The target was a JAB domain-containing protein from Sphingomonas: MPYAVPSHLASVADARALFGMIADARREIAVIAYLAADHRLIGLDYVVGTRDSVEVAPRLVVSGALRHGARQVVMAHNHPSGDPRPSPADLAHARRLAQALHPIEVRLADQLILAGPATISLRALGLL

The starting binder was a nanobody (VHH): QVQLVESGGGLVQAGGSLRLSCAASGSLDEDSITGWYRQAPGKQRELVAAINRRGSTFYADSVKGRFTLSRDNAKNTVYLQMNSLKPEDTAVYYCNVRSIDQYWGQGTQVTVSS

Computed backbone of the complex, before any changes:
Amino acid sequence: MPYAVPSHLASVADARALFGMIADARREIAVIAYLAADHRLIGLDYVVGTRDSVEVAPRLVVSGALRHGARQVVMAHNHPSGDPRPSPADLAHARRLAQALHPIEVRLADQLILAGPATISLRALGLL
Amino acid sequence: QVQLVESGGGLVQAGGSLRLSCAASGSLDEDSITGWYRQAPGKQRELVAAINRRGSTFYADSVKGRFTLSRDNAKNTVYLQMNSLKPEDTAVYYCNVRSIDQYWGQGTQVTVSS
């Protein structure tokens, strides 16, 4: 059964329901979900990129996390190519973001890549 | 440039309904996402619901089952049908469009009396 859109992002399936809006976009779009400690969704931001890249500055996410009072962040972006595999740039970005959030006590709970029906979780792959 | 005009706000009794409209004057790209945010006094602005150009939707848990988004691409307008309204839905509601640039409406007040 399709998921209802959740208030909590505890699993990849829940995150996919939230981020389904970008899965079929023709440009890379990043969605940043700001969560309370109990995983309640308390804010959402979007960044629209190009056909093959999106740049989400860590300072934008840090600022958003502070503005919303978030304790956790989940980020997602799509690959219009249909290839859900993380690029080296995706991995480097996730690492930089996690490092920027750590001093303000905000956890990067996951970063997801969406490509059509496919979803890759960096957390599930052990890359966070 | 895109201008967003919200309408449909007002005062309503608990249990009642309102329909908000967000009309965009200008070109929106095919990957744009229209969202409704709300801000109650003393609270931070929160995302309520969002819809893409193809009709895929997201709803916050607090409004799921009560609020429905729809869009009329010919009129470049997004509608938020708000049913079973509660006093805690009282807020200024803002339309937001994200594409390469971000656009905000001026806000429309929704007040739900008990």

The site on the target combined a hydrophobic patch (Met21, Ile22 and the strand bearing Leu44, Tyr46 and Val48), a charged loop (Asp24 to Arg27) and the N-terminal segment. Numbering runs sequentially along each chain, without an antibody scheme. Each trial mutated the parent sequence, meaning the best binder so far. All structures and binding effects were computed and would need experiments to confirm them.

## Trial 1: position 54

Per the model, Arg54 to Gly probably impaired recognition of the target severely. In CDR2, Arg54 had packed against target Asp24 and formed a salt bridge with it. The variant could not be placed reliably. Glycine removes the charge and loosens the backbone, and this starting interface may have been sensitive to either change.

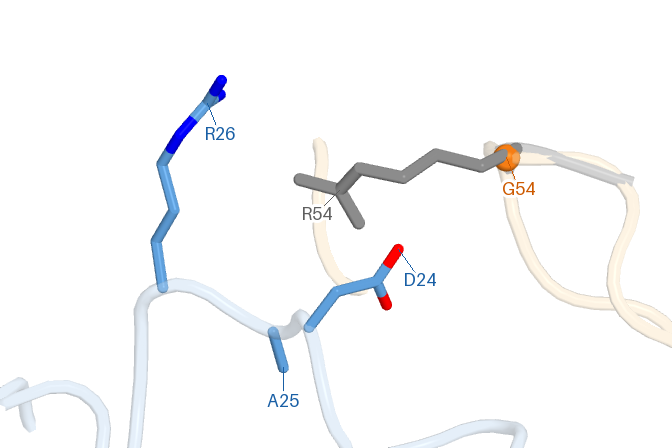
Arg54 to Gly, overlaid on the parent's pose near target Asp24, Ala25 and Arg26, with the old side chain gray, the new residue orange and the target blue. Dashes in these pictures mark polar contacts in a single prediction; the text counts only contacts that most of the models share.

## Trial 2: position 31

When Asp31 to Tyr was introduced, the predicted verdict was a large impairment. This CDR1 aspartate had rested against target Ala25 and Arg26 and hydrogen-bonded to the backbone of Arg26 and Arg27. No dependable binding mode emerged with tyrosine. A short carboxylate is well shaped to accept bonds from backbone amides, a role the bulky ring probably could not fill.

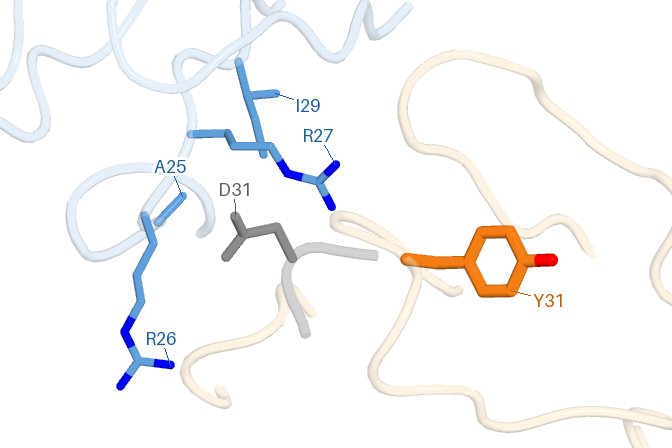
Asp31 to Tyr, overlaid on the parent's pose near target Ala25, Arg26 and Arg27.

## Trial 3: positions 54 and 58

The variant with Arg54 to Trp and Phe58 to Leu was a much weaker predicted binder than the parent sequence. Its placement was uncertain. Tryptophan could not reproduce the salt bridge to target Asp24, and leucine offered less surface than the CDR2 phenylalanine that had lain against target Leu18, Met21 and Leu41. Either mutation could have been responsible.

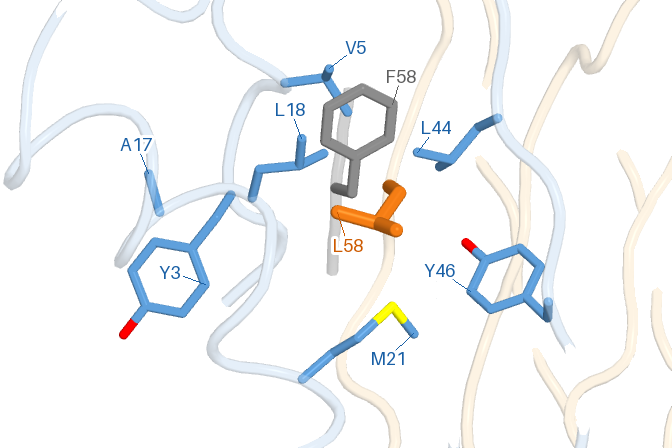
Phe58 to Leu, near target Leu18, Met21 and Leu44.

## Trial 4: positions 29 and 58

Evaluating Asp29 to Leu with Phe58 to Arg suggested far poorer binding. Again the complex was poorly defined. Leucine removed a CDR1 salt bridge to target Arg27, while arginine put a charge where Phe58 had met hydrophobic side chains. Both were plausible costs, but the pairing left them inseparable.

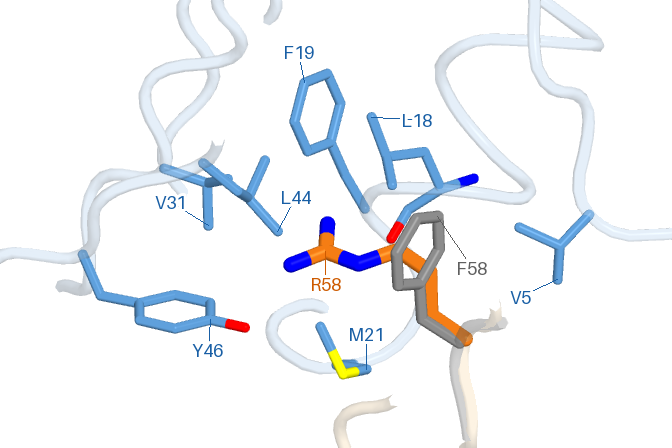
Phe58 to Arg, overlaid on the parent's pose near target Leu18, Met21 and Leu44.

## Trial 5: positions 31 and 54

With Asp31 to Leu and Arg54 to Asp, predicted affinity worsened sharply. The model found no convincing arrangement. Leucine resembles aspartate in shape, but its side chain cannot hydrogen-bond to the target's Arg26 and Arg27 backbone. The new Asp54 may also have repelled target Asp24, its former partner.

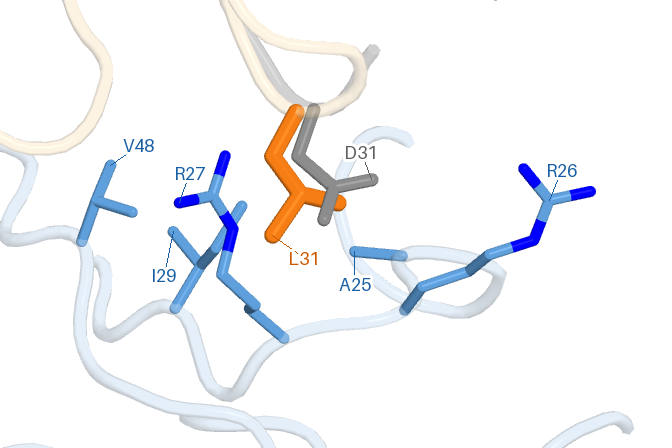
Asp31 to Leu, overlaid on the parent's pose near target Ala25, Arg26 and Arg27.

## Trial 6: positions 56 and 100

Versus the parent sequence, Ser56 to Asp with Ile100 to Leu was predicted to bind worse. Ser56 in CDR2 had only grazed target Met21, and Ile100 in CDR3 had leaned on target Arg27. The variant lacked a trustworthy pose, and those modest contacts did not explain why.

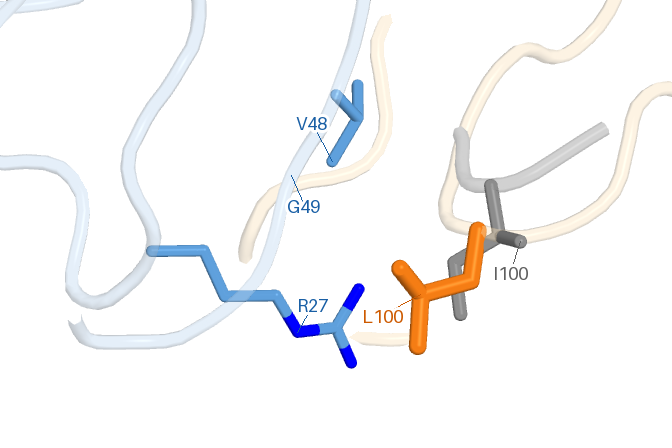
Ile100 to Leu, near target Arg27, Val48 and Gly49.

## Trial 7: positions 52 and 57

Per the model, Asn52 to Phe with Thr57 to Ile probably enhanced recognition greatly. In CDR2, Asn52 had hydrogen-bonded to the backbone of target Met21, whereas Phe52 packed against target Met21, Ile22 and Tyr46. Position 57 stayed peripheral, brushing target Val5 instead of Met21.

The binder also shifted. Its Tyr37 gained a hydrogen bond to target Tyr46, its Ala50 moved from target Met21 to Tyr46, and its Ile33 reached target Val48, while its Phe58 left target Leu18 and Met21. Covering the hydrophobic patch with a ring was an attractive explanation, although neither mutation was tried alone. Both were carried forward.

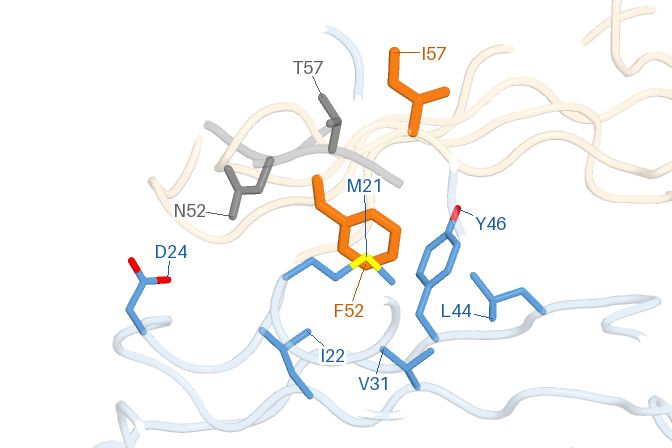
Asn52 to Phe and Thr57 to Ile, with target Met21, Ile22 and Tyr46.

## Trial 8: position 54

When Arg54 to Asn was introduced, the predicted verdict was an improvement. The salt bridge to target Asp24 disappeared, and the shorter, neutral side chain settled against target Tyr3 and Met21. Earlier replacements here had fared badly, but they used other residues and preceded the shift in pose. Perhaps the reseated CDR2 no longer needed the charge pair. Asn54 joined the parent sequence.

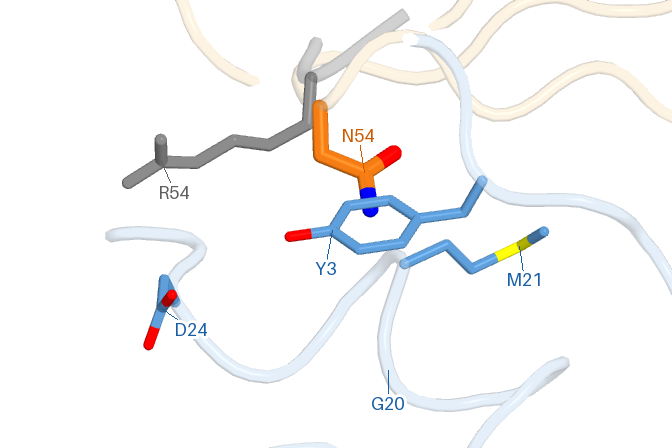
Arg54 to Asn, with target Tyr3, Met21 and Asp24.

## Trial 9: positions 98 and 99

The variant with Arg98 to Met and Ser99 to Phe was a weaker predicted binder than the parent sequence. In CDR3, Arg98 had hydrogen-bonded to the backbone of target Tyr46 and packed against Tyr46 and Val48. Methionine lay along target Leu44, Asp45 and Tyr46 without that bond, and Phe99, like the serine, made only glancing contact. The binder moved, losing its Asp29 salt bridge to target Arg27 and its Glu30 packing against target Arg26. Arg98 may have helped keep the interface aligned. Neither mutation was kept.

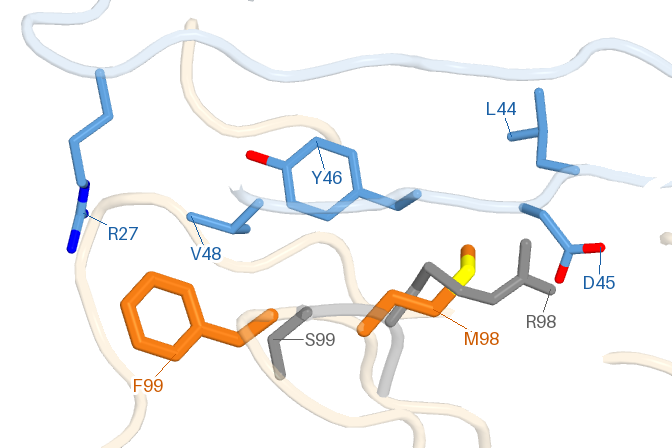
Arg98 to Met and Ser99 to Phe, with the parent overlaid on the new pose near target Asp45, Tyr46 and Val48.

## Trial 10: positions 31 and 99

Evaluating Asp31 to Met with Ser99 to Leu suggested much poorer binding. Met31 held no lasting contact where aspartate had gripped the target's Arg26 and Arg27 backbone, and Leu99 merely skimmed target Tyr46 and Val48. As the pose shifted, binder Asp29 and Glu30 lost contacts with those arginines. Together with the tyrosine and leucine variants at position 31, this suggested that the aspartate anchored CDR1.

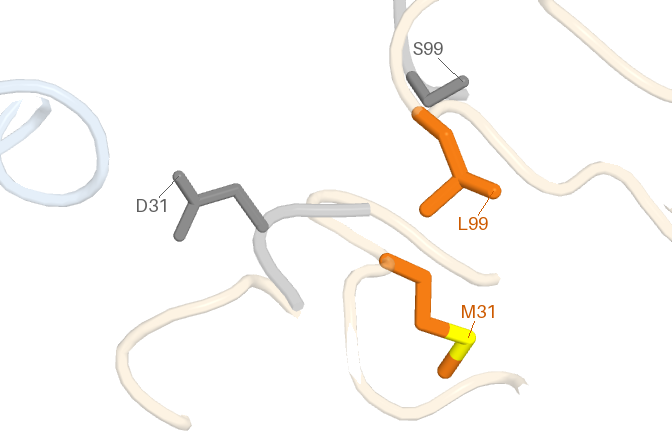
Asp31 to Met and Ser99 to Leu, with the parent overlaid on the new pose and no target residue near enough to draw.

## Trial 11: position 33

With Ile33 to Thr, predicted affinity worsened greatly. This CDR1 isoleucine had touched target Tyr46 and Val48, but threonine reached only Tyr46. Nearby, binder Asp31 gained a salt bridge to target Arg27, while binder Asp29 and Glu30 lost packing against target Arg27 and Arg26. The smaller, more polar side chain probably filled the hydrophobic space less well and let the loop rearrange.

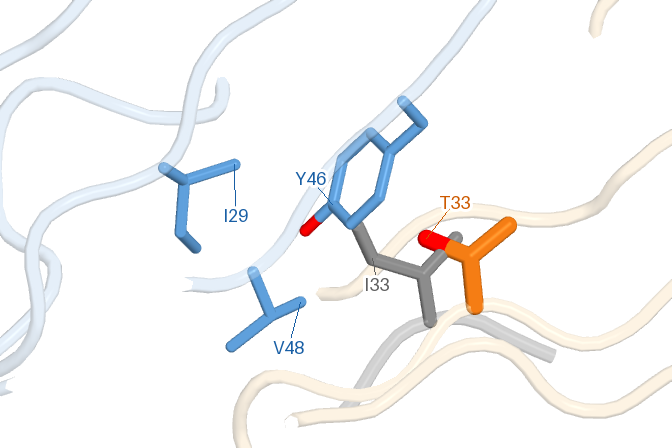
Ile33 to Thr, with target Ile29, Tyr46 and Val48.

## Trial 12: position 98

Versus the parent sequence, Arg98 to Trp was predicted to bind far worse. Tryptophan spread over target Tyr46, Val47 and Val48, but the hydrogen bond to the Tyr46 backbone was gone. Because this mutation stood alone, it gave the clearest evidence for arginine here. Broader packing apparently could not replace a well-placed hydrogen-bond donor at the strand's edge.

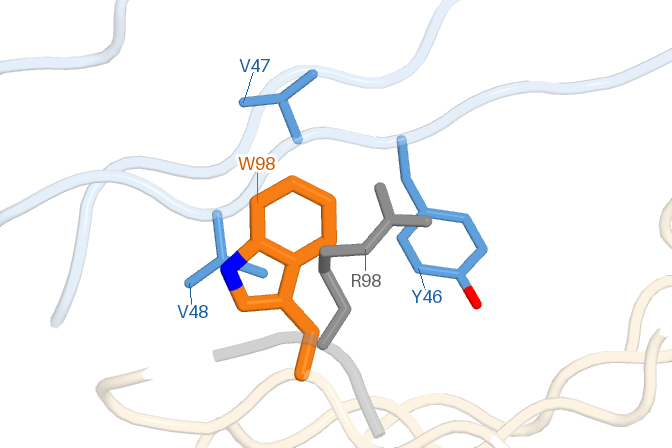
Arg98 to Trp, with target Tyr46, Val47 and Val48.

## Trial 13: positions 54 and 56

Per the model, Asn54 to Val with Ser56 to Gly probably enhanced recognition. Val54 kept the contact with target Met21 but gave up Tyr3, and Gly56 only brushed the Met21 that serine had packed against. The gains lay nearby: binder Phe52 reached target Val31, binder Phe58 met target Val5, and Ile57 of the binder formed a backbone-to-backbone hydrogen bond with Val5. Glycine may have let CDR2 approach the target's N-terminal segment, while valine suited the nonpolar methionine. Their shares could not be separated, and both were carried forward.

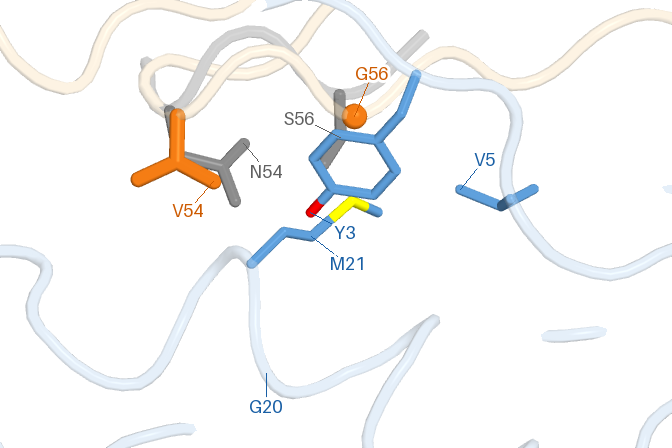
Asn54 to Val and Ser56 to Gly, with target Tyr3, Val5 and Met21.

## Trial 14: positions 33 and 98

When Ile33 to Val and Arg98 to Leu were introduced, the predicted verdict was a large impairment. The pose shifted, and Val33 met target Met21 rather than Tyr46. Leu98 lay along target Leu44, Asp45 and Tyr46 without arginine's backbone hydrogen bond, and binder Glu30 lost its salt bridge to target Arg26. Shortening residue 33 and removing the donor at 98 had each been costly before, so both may have contributed.

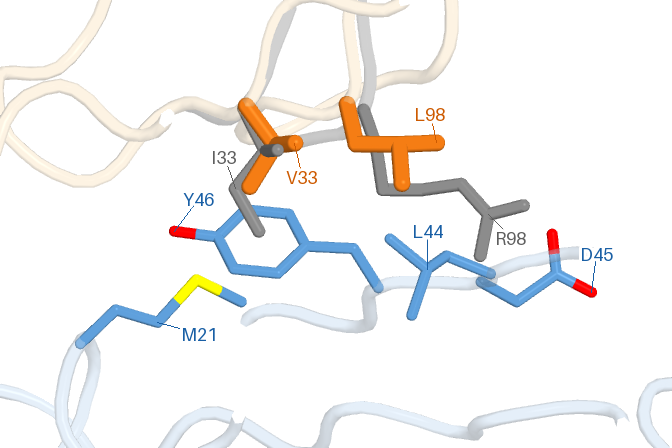
Ile33 to Val and Arg98 to Leu, with the parent overlaid on the new pose near target Met21, Leu44 and Tyr46.

## Trial 15: positions 52 and 57

The variant with Phe52 to Val and Ile57 to Arg was a far weaker predicted binder than the parent sequence. No reliable complex was obtained. Phe52 had contacted target Met21, Ile22, Val31, Leu44 and Tyr46, a span valine was probably too small to cover. Ile57 had bonded to target Tyr3 and Val5 through its backbone, which arginine could in principle also do, though its long, charged side chain may have disturbed the pairing.

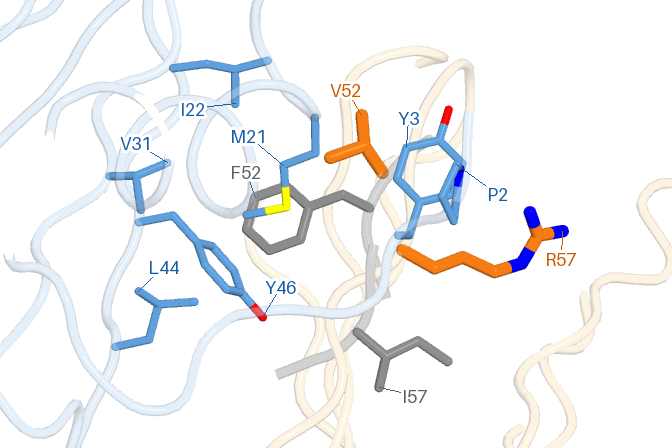
Phe52 to Val and Ile57 to Arg, with target Tyr3, Met21, Ile22 and Tyr46.

## The resulting design

The best design came from trial 13 and carried Asn52 to Phe, Arg54 to Val, Ser56 to Gly and Thr57 to Ile, all in CDR2. It was predicted to bind far better than the starting nanobody, with a confidently modelled interface.

Its sequence was: QVQLVESGGGLVQAGGSLRLSCAASGSLDEDSITGWYRQAPGKQRELVAAIFRVGGIFYADSVKGRFTLSRDNAKNTVYLQMNSLKPEDTAVYYCNVRSIDQYWGQGTQVTVSS

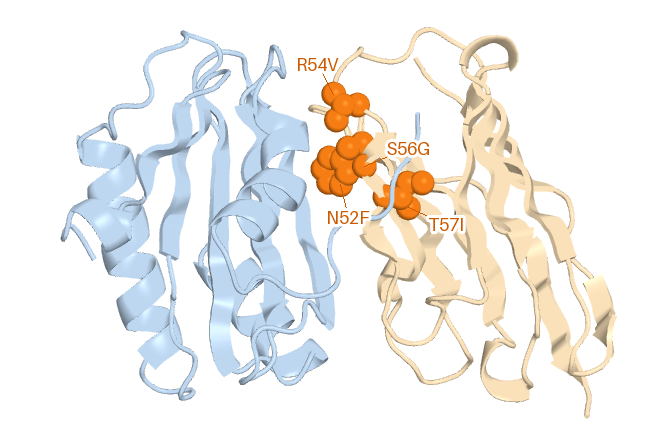
The final complex, with the target pale blue, the binder pale orange and the side chains that differ from the start as orange spheres.

For this target, the predictions favored a hydrophobic centre held in place by precise polar contacts. On the binder, that meant a large aromatic residue at 52 over target Met21, Ile22 and Tyr46, isoleucine at 33 against target Tyr46, and Phe58 beside target Val5 and Leu44. Once Phe52 and Ile57 were present, a compact neutral residue suited position 54, and Val54 with Gly56 accompanied backbone pairing to the target's N-terminal segment.

Among the polar contacts, the predictions favored keeping binder Asp31 on the backbone of the target's arginine loop, flanked by acidic residues at 29 and 30, and binder Arg98 on the backbone of target Tyr46. They argued against shrinking residue 33 and against trading either backbone-binding side chain for a hydrophobic one, even where the replacement touched more of the target.